Biochemist: The target is the DUF6883 domain-containing protein from Methylobacterium brachiatum, and the binder is a 68-residue minibinder.
Target sequence: MPYGLWPAGFEVDRRKICLYLLNSNHPRGAAKAKFFIGVGFHPDEVWHLQDALCGHAVMANYRGITVAPFGLRYLFEGPFATPRGGMRKLRSVWQRDTENAGAAKFVTAIPL
Starting binder sequence: EISPAYLAYLTMSPEAKAKAKEWYGLVKDVEASNEEVKAAFEKLKGVLTPEQAAVMDDDYDEEMDLRN
How does the starting design sit, and what do the comparisons rest on?

Structural biologist: Structures and outcomes here are all computed: a structure prediction model's interface score stands in for affinity, and nothing has been measured in a lab. In the model, the binder's first loop pairs with the target strand around V67. Binder helices 1 and 2 cover target P69 and F70, the loop at binder V30 and E31 meets the target helix carrying R15, L19 and Y20, and binder helix 4 reaches target R73 and T108. A mutant becomes the current lead only if its predicted affinity is higher.

Biochemist: Take A5T, Y24A and N34L together. Binder A5 packs against target P69, Y24 against target F70, and N34 against target R28. What happens?

Structural biologist: Predicted affinity is far lower, so the starting design remains the current lead. The model finds no pose it trusts, leaving no new contacts to read. Y24A removes an aromatic ring from F70, which may contribute, but the three mutations can't be separated.

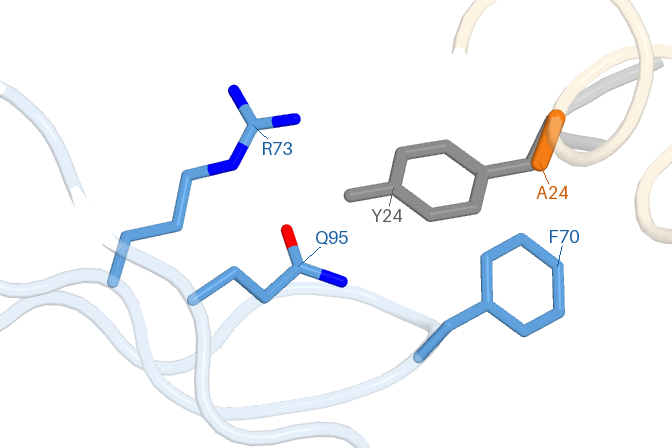
Close-up of Y24A with target F70, R73 and Q95; the old side chain is gray, the new one orange and the target's residues blue. Only one of the repeated predictions is pictured each time, with dashes for its possible hydrogen bonds; only those that persist from model to model count as bonds in the text.

Biochemist: Next, N34Q with E63L. N34 lies on target R28, and E63, in helix 4, forms a salt bridge with target R73.

Structural biologist: This pair also comes out with far lower predicted affinity, and the lead is unchanged. Again there is no reliable pose. Leucine carries no charge to pair with R73, a plausible part of the loss.

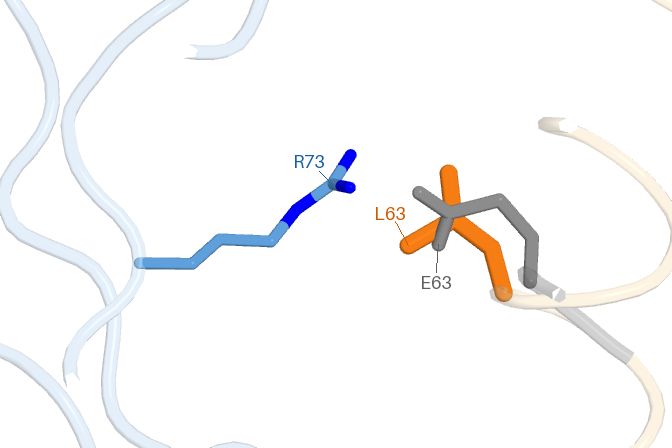
Close-up of E63L with target R73.

Biochemist: What about E1K, V30A and E31D? E1 pairs backbone to backbone with target I65 and V67. V30 packs on target L19 and Y20, and its backbone hydrogen-bonds to target H26 and R28. E31 packs on target R15 and L19 and has a salt bridge with R15.

Structural biologist: The mutant's predicted affinity is lower, and it is set aside. Its interface isn't modelled with confidence. Alanine offers L19 and Y20 less hydrophobic surface than valine, but that is only one candidate cause among three.

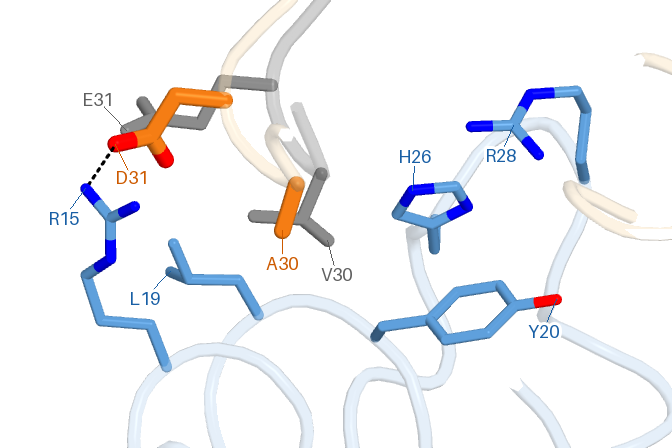
Close-up of V30A and E31D with target R15, L19, Y20, H26 and R28.

Biochemist: Then Y9F, E31S and E63Q. Y9 packs on target P69 and F70; the two glutamates hold target R15 and R73.

Structural biologist: Lower predicted affinity again, so the lead stays. F9 still packs on P69 and F70. S31 keeps only a hydrogen bond to R15, and Q63 hardly reaches R73. Replacing two acids with neutral side chains beside arginines probably costs more than the change at position 9.

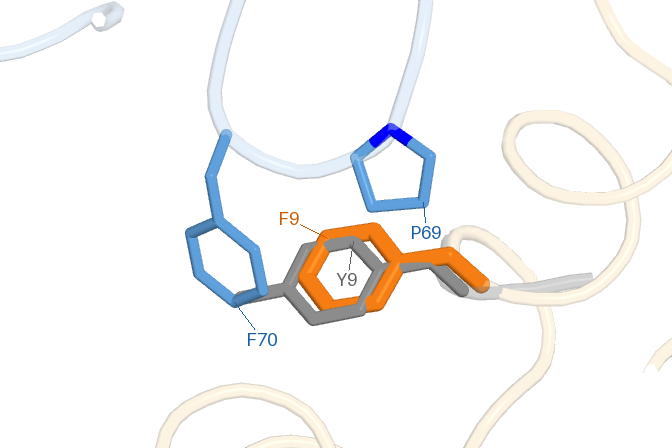
Close-up of Y9F with target P69 and F70.

Biochemist: Now A5S and Y9I, both in helix 1, where A5 rests on target P69 and Y9 on P69 and F70.

Structural biologist: Predicted affinity is essentially unchanged, which isn't enough to replace the lead. S5 and I9 keep the same target contacts, while V30 gains target R15 and loses its backbone bond to H26. Isoleucine is hydrophobic too, which may be why this patch accepts it.

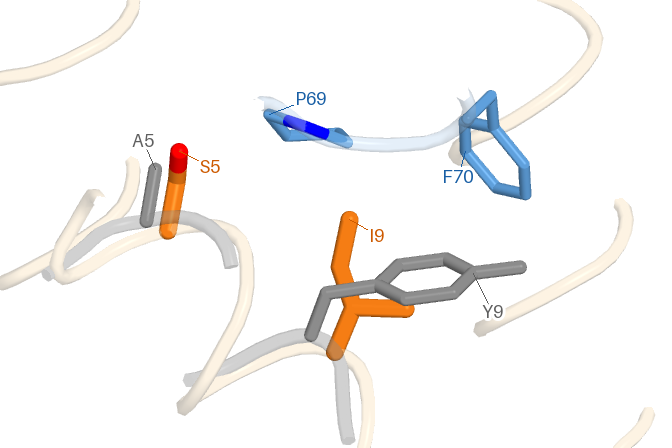
Close-up of Y9I and A5S with target P69 and F70.

Biochemist: Consider S3W, A20I and Y24Q. S3 pairs with target V67 through its backbone and also bonds to V67's backbone through its side chain. A20 and Y24 pack on target F70.

Structural biologist: Predicted affinity is lower, and the mutant is dropped. I20 and Q24 still touch F70, and binder W23, M56 and E62 gain target contacts. However, W3 only packs on V67, and the backbone pairing of residues 1 and 3 with the target strand is gone. Bulky tryptophan may disturb that edge.

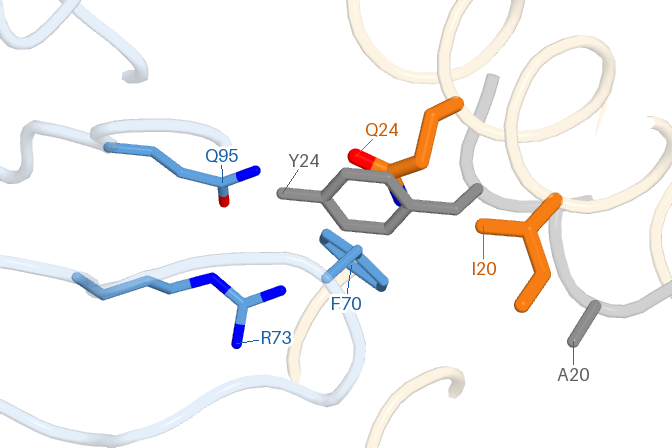
Close-up of Y24Q and A20I with target F70, R73 and Q95.

Biochemist: V30A returns, now with L66A. L66, in helix 4, packs on target V93 and T108 and has a backbone hydrogen bond to T108.

Structural biologist: Here predicted affinity is far lower, and the lead holds. No dependable pose emerges. Both mutations trim hydrophobic side chains, so lost packing is a reasonable guess, with the blame unassigned.

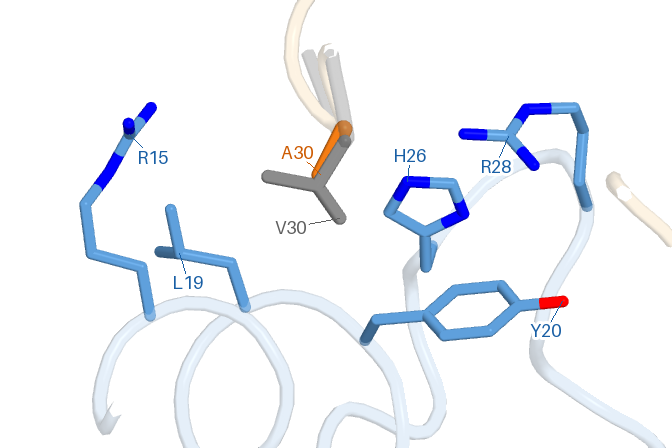
Close-up of V30A, laid onto the earlier design's pose, with target R15, L19, Y20, H26 and R28.

Biochemist: How about E1D, S3D and K28V? The first two sit on the target strand, and K28 forms a salt bridge with target D97.

Structural biologist: The model gives lower predicted affinity, so nothing carries forward. D1 keeps its pairing with V67 but loses I65. D3 keeps its backbone pairing but not its side-chain bond, and V28 only grazes target K16. Valine can't replace a charge pair, which may explain part of the drop.

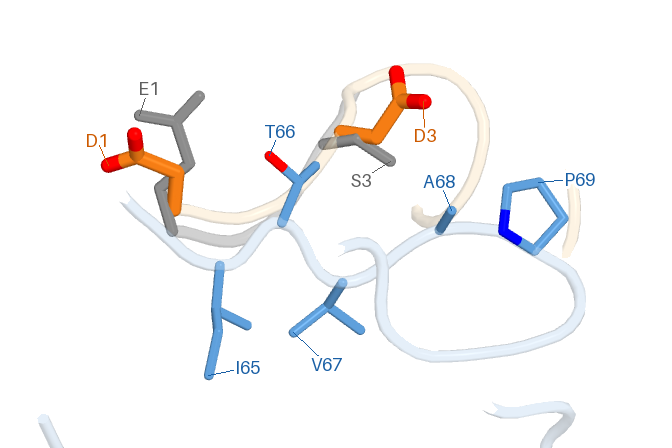
Close-up of S3D and E1D with target I65, T66, V67, A68 and P69.

Biochemist: Y24F with D59Y, then. Y24 packs on target F70, while D59, in helix 4, has no steady target contact.

Structural biologist: Predicted affinity is higher, and this mutant becomes the current lead. F24 packs on F70 and target Q95, and Y59 now packs on P69. S3's side-chain bond to V67 and N34's packing on R28 are lost. An aromatic ring suits P69 better than an idle acid, so Y59 likely helps, though its share isn't isolated.

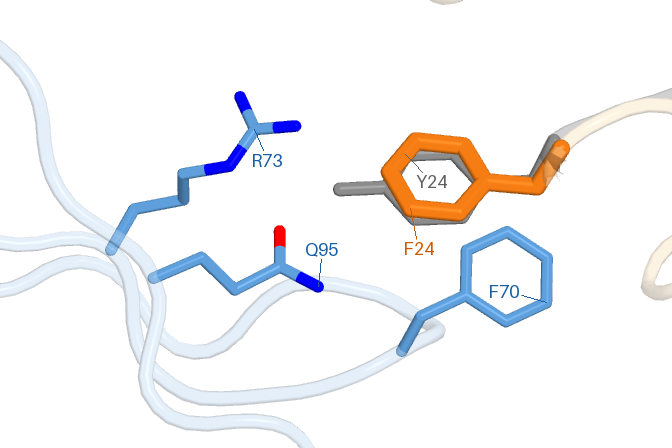
Close-up of Y24F with target F70, R73 and Q95.

Biochemist: On that lead, I2P and N34D. I2 packs on target V67, and N34 now only just meets target R28.

Structural biologist: Predicted affinity is lower, and the lead is kept. D34 does gain a salt bridge with R28, but P2 has little contact with V67. E1 loses I65, and V30 loses both backbone bonds. Proline's smaller hydrophobic surface may be a poorer match for V67.

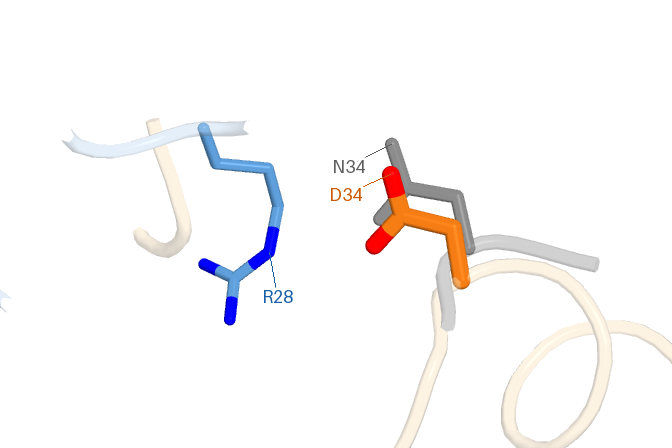
Close-up of N34D with target R28.

Biochemist: Try Y6E and V30S. Y6 packs on target V67, A68 and P69; V30 packs on target L19 and Y20, with backbone bonds to H26 and R28.

Structural biologist: The result is far lower predicted affinity, with no change of lead. The model doesn't settle on an interface. Both mutations put polar groups, one of them charged, where hydrophobic contact was, a likely but unseparated cause.

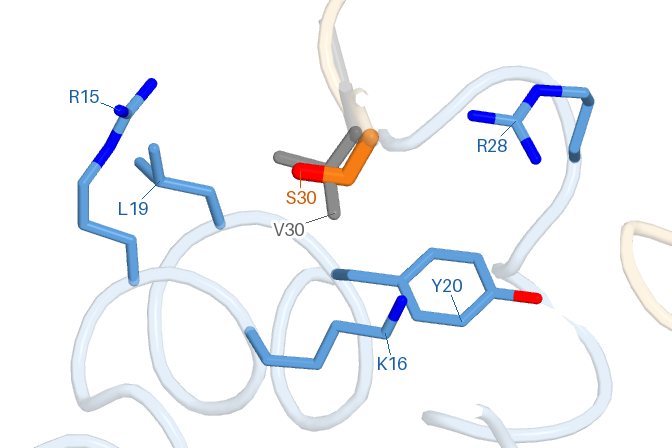
Close-up of V30S with target R15, K16, L19, Y20 and R28.

Biochemist: And Y9K with R67H? Y9 covers target P69 and F70. R67, in helix 4, packs on target R28 despite the like charge, and its backbone bonds to target Y20 and R28.

Structural biologist: Predicted affinity falls far below the lead's, which stays. K9 has no steady contact, while H67 packs on Y20 and R28. Binder residues 1 and 3 also lose their pairing with V67. A charged lysine is a poor match for P69 and F70, probably one reason.

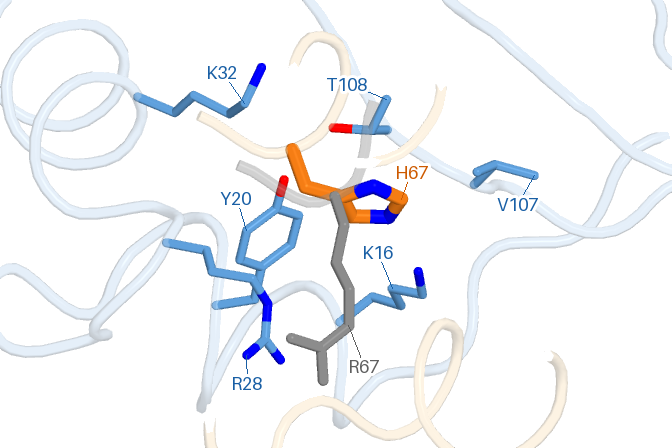
Close-up of R67H with target K16, Y20, R28, K32, V107 and T108.

Biochemist: Next come K28E, N34D and R67K. K28 bridges to target D97, N34 hardly meets target R28, and R67 crowds R28 with its like charge.

Structural biologist: Predicted affinity is higher, so all three mutations join the current lead. E28 forms salt bridges with target K16 and R73, and D34 with R28. K67 packs on target T108 and keeps its backbone bond to Y20, though it now lies near R73. Acids facing basic residues are the likely gain, but the individual shares are unknown.

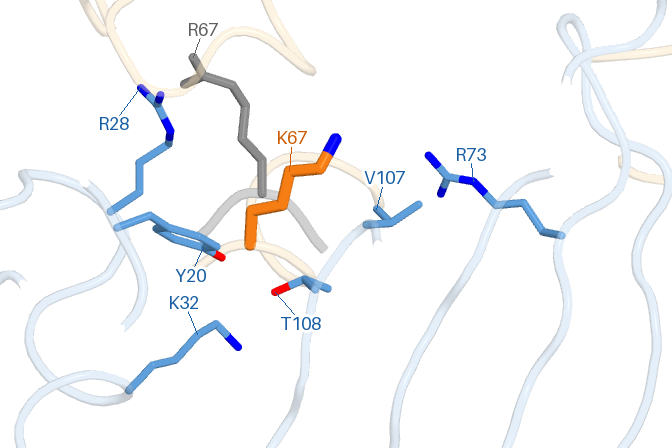
Close-up of R67K with target Y20, R28, K32, R73, V107 and T108.

Biochemist: I2P comes back, this time with A20F. I2 packs on target V67, and A20 has only slight contact with F70.

Structural biologist: This mutant's predicted affinity is lower, so the lead stands. F20 packs on P69 and F70, yet F24 loses Q95 and P2 again makes little of V67. The weaker contact at V67 fits the drop; the contacts don't show why the added phenylalanine fails to compensate.

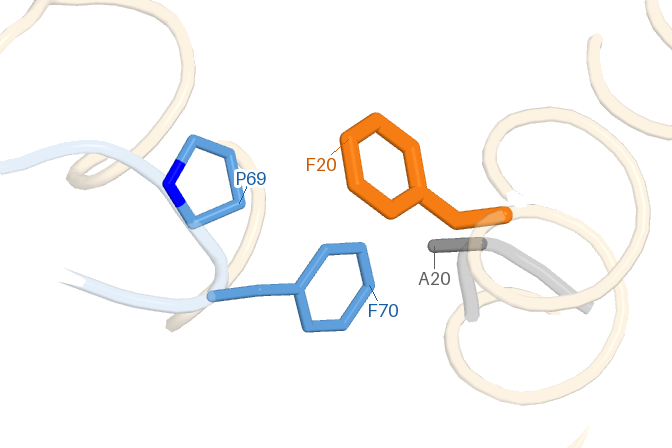
Close-up of A20F with target P69 and F70.

Biochemist: E1M and F24Y. E1 pairs with target I65 and V67 and packs on T66; F24 packs on target F70 and Q95.

Structural biologist: Higher predicted affinity, and a new current lead. M1 keeps the backbone pairing without the T66 packing. Y24 stays on F70 and adds hydrogen bonds to R73 and Q95, while E28 loses its bridge to R73. Tyrosine's hydroxyl suits those polar neighbors, a probable contribution, though M1 changed too.

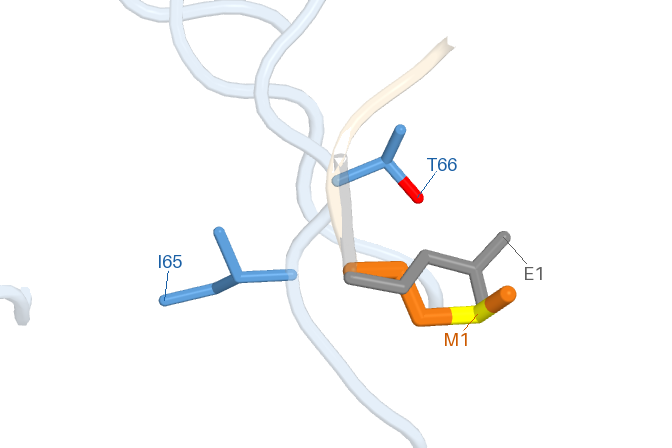
Close-up of E1M with target I65 and T66.

Biochemist: I2P once more, with K67R. I2 packs on target V67; K67 packs on target T108, with a backbone bond to Y20.

Structural biologist: Predicted affinity is far lower, and the lead remains. P2 barely meets V67, and R67 packs on R28. E28 swaps K16 for K105 and comes close to D97, an acid. Like charges at R28 and D97 may add to the loss at V67.

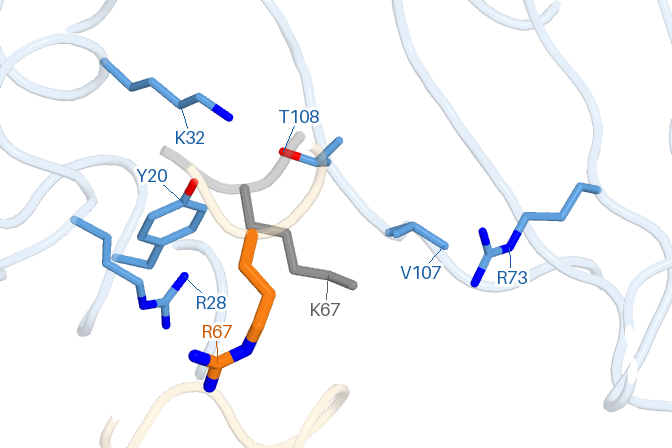
Close-up of K67R with target Y20, R28, K32, R73, V107 and T108.

Biochemist: So which design finishes on top?

Structural biologist: The one with E1M, K28E, N34D, D59Y and R67K; position 24 is tyrosine again, as at the start. Its predicted affinity is far higher than the starting design's, and its interface is modelled with confidence. Whether it binds in reality is unknown.
Final binder sequence: MISPAYLAYLTMSPEAKAKAKEWYGLVEDVEASDEEVKAAFEKLKGVLTPEQAAVMDDYYDEEMDLKN

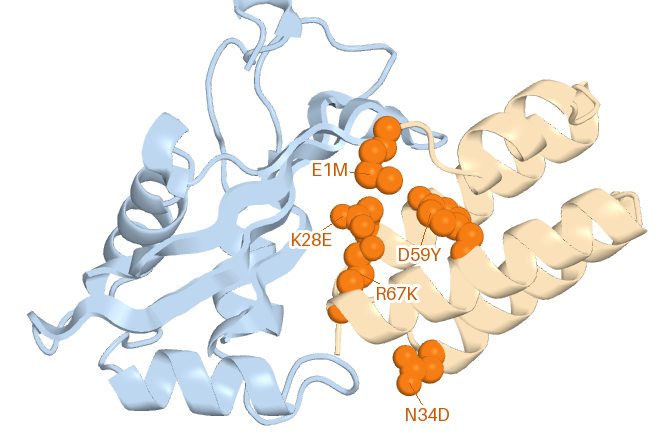
The whole final complex, with the target pale blue, the binder pale orange and the side chains that differ from the start as orange spheres.

Biochemist: What does this target want from a binder?

Structural biologist: The predictions favor hydrophobic cover over target P69 and F70: an aromatic at binder position 24, tyrosine at 6 and 59, and tyrosine or isoleucine at 9, but not lysine there. Position 5 accepts alanine or serine, and position 20 does best as alanine, since isoleucine and phenylalanine both came in weaker mutants.

Along the target strand, keep I2 and S3. Proline at 2 appears only in weaker mutants, though never alone. Position 1 accepts methionine, while lysine and aspartate there came with losses.

Against the target's basic residues, the predictions favor acids: E31 for R15, E63 for R73, E28 for K16 and D34 for R28. D34 appears in one weaker and one stronger mutant, so its support is mixed. Keep V30 and L66 as hydrophobic contacts, and lysine at 67 rather than arginine or histidine. Avoid stripping acids from beside the arginines, or placing charge on the P69 and F70 patch. Most mutations were tested in company, so these are leanings, not proven rules.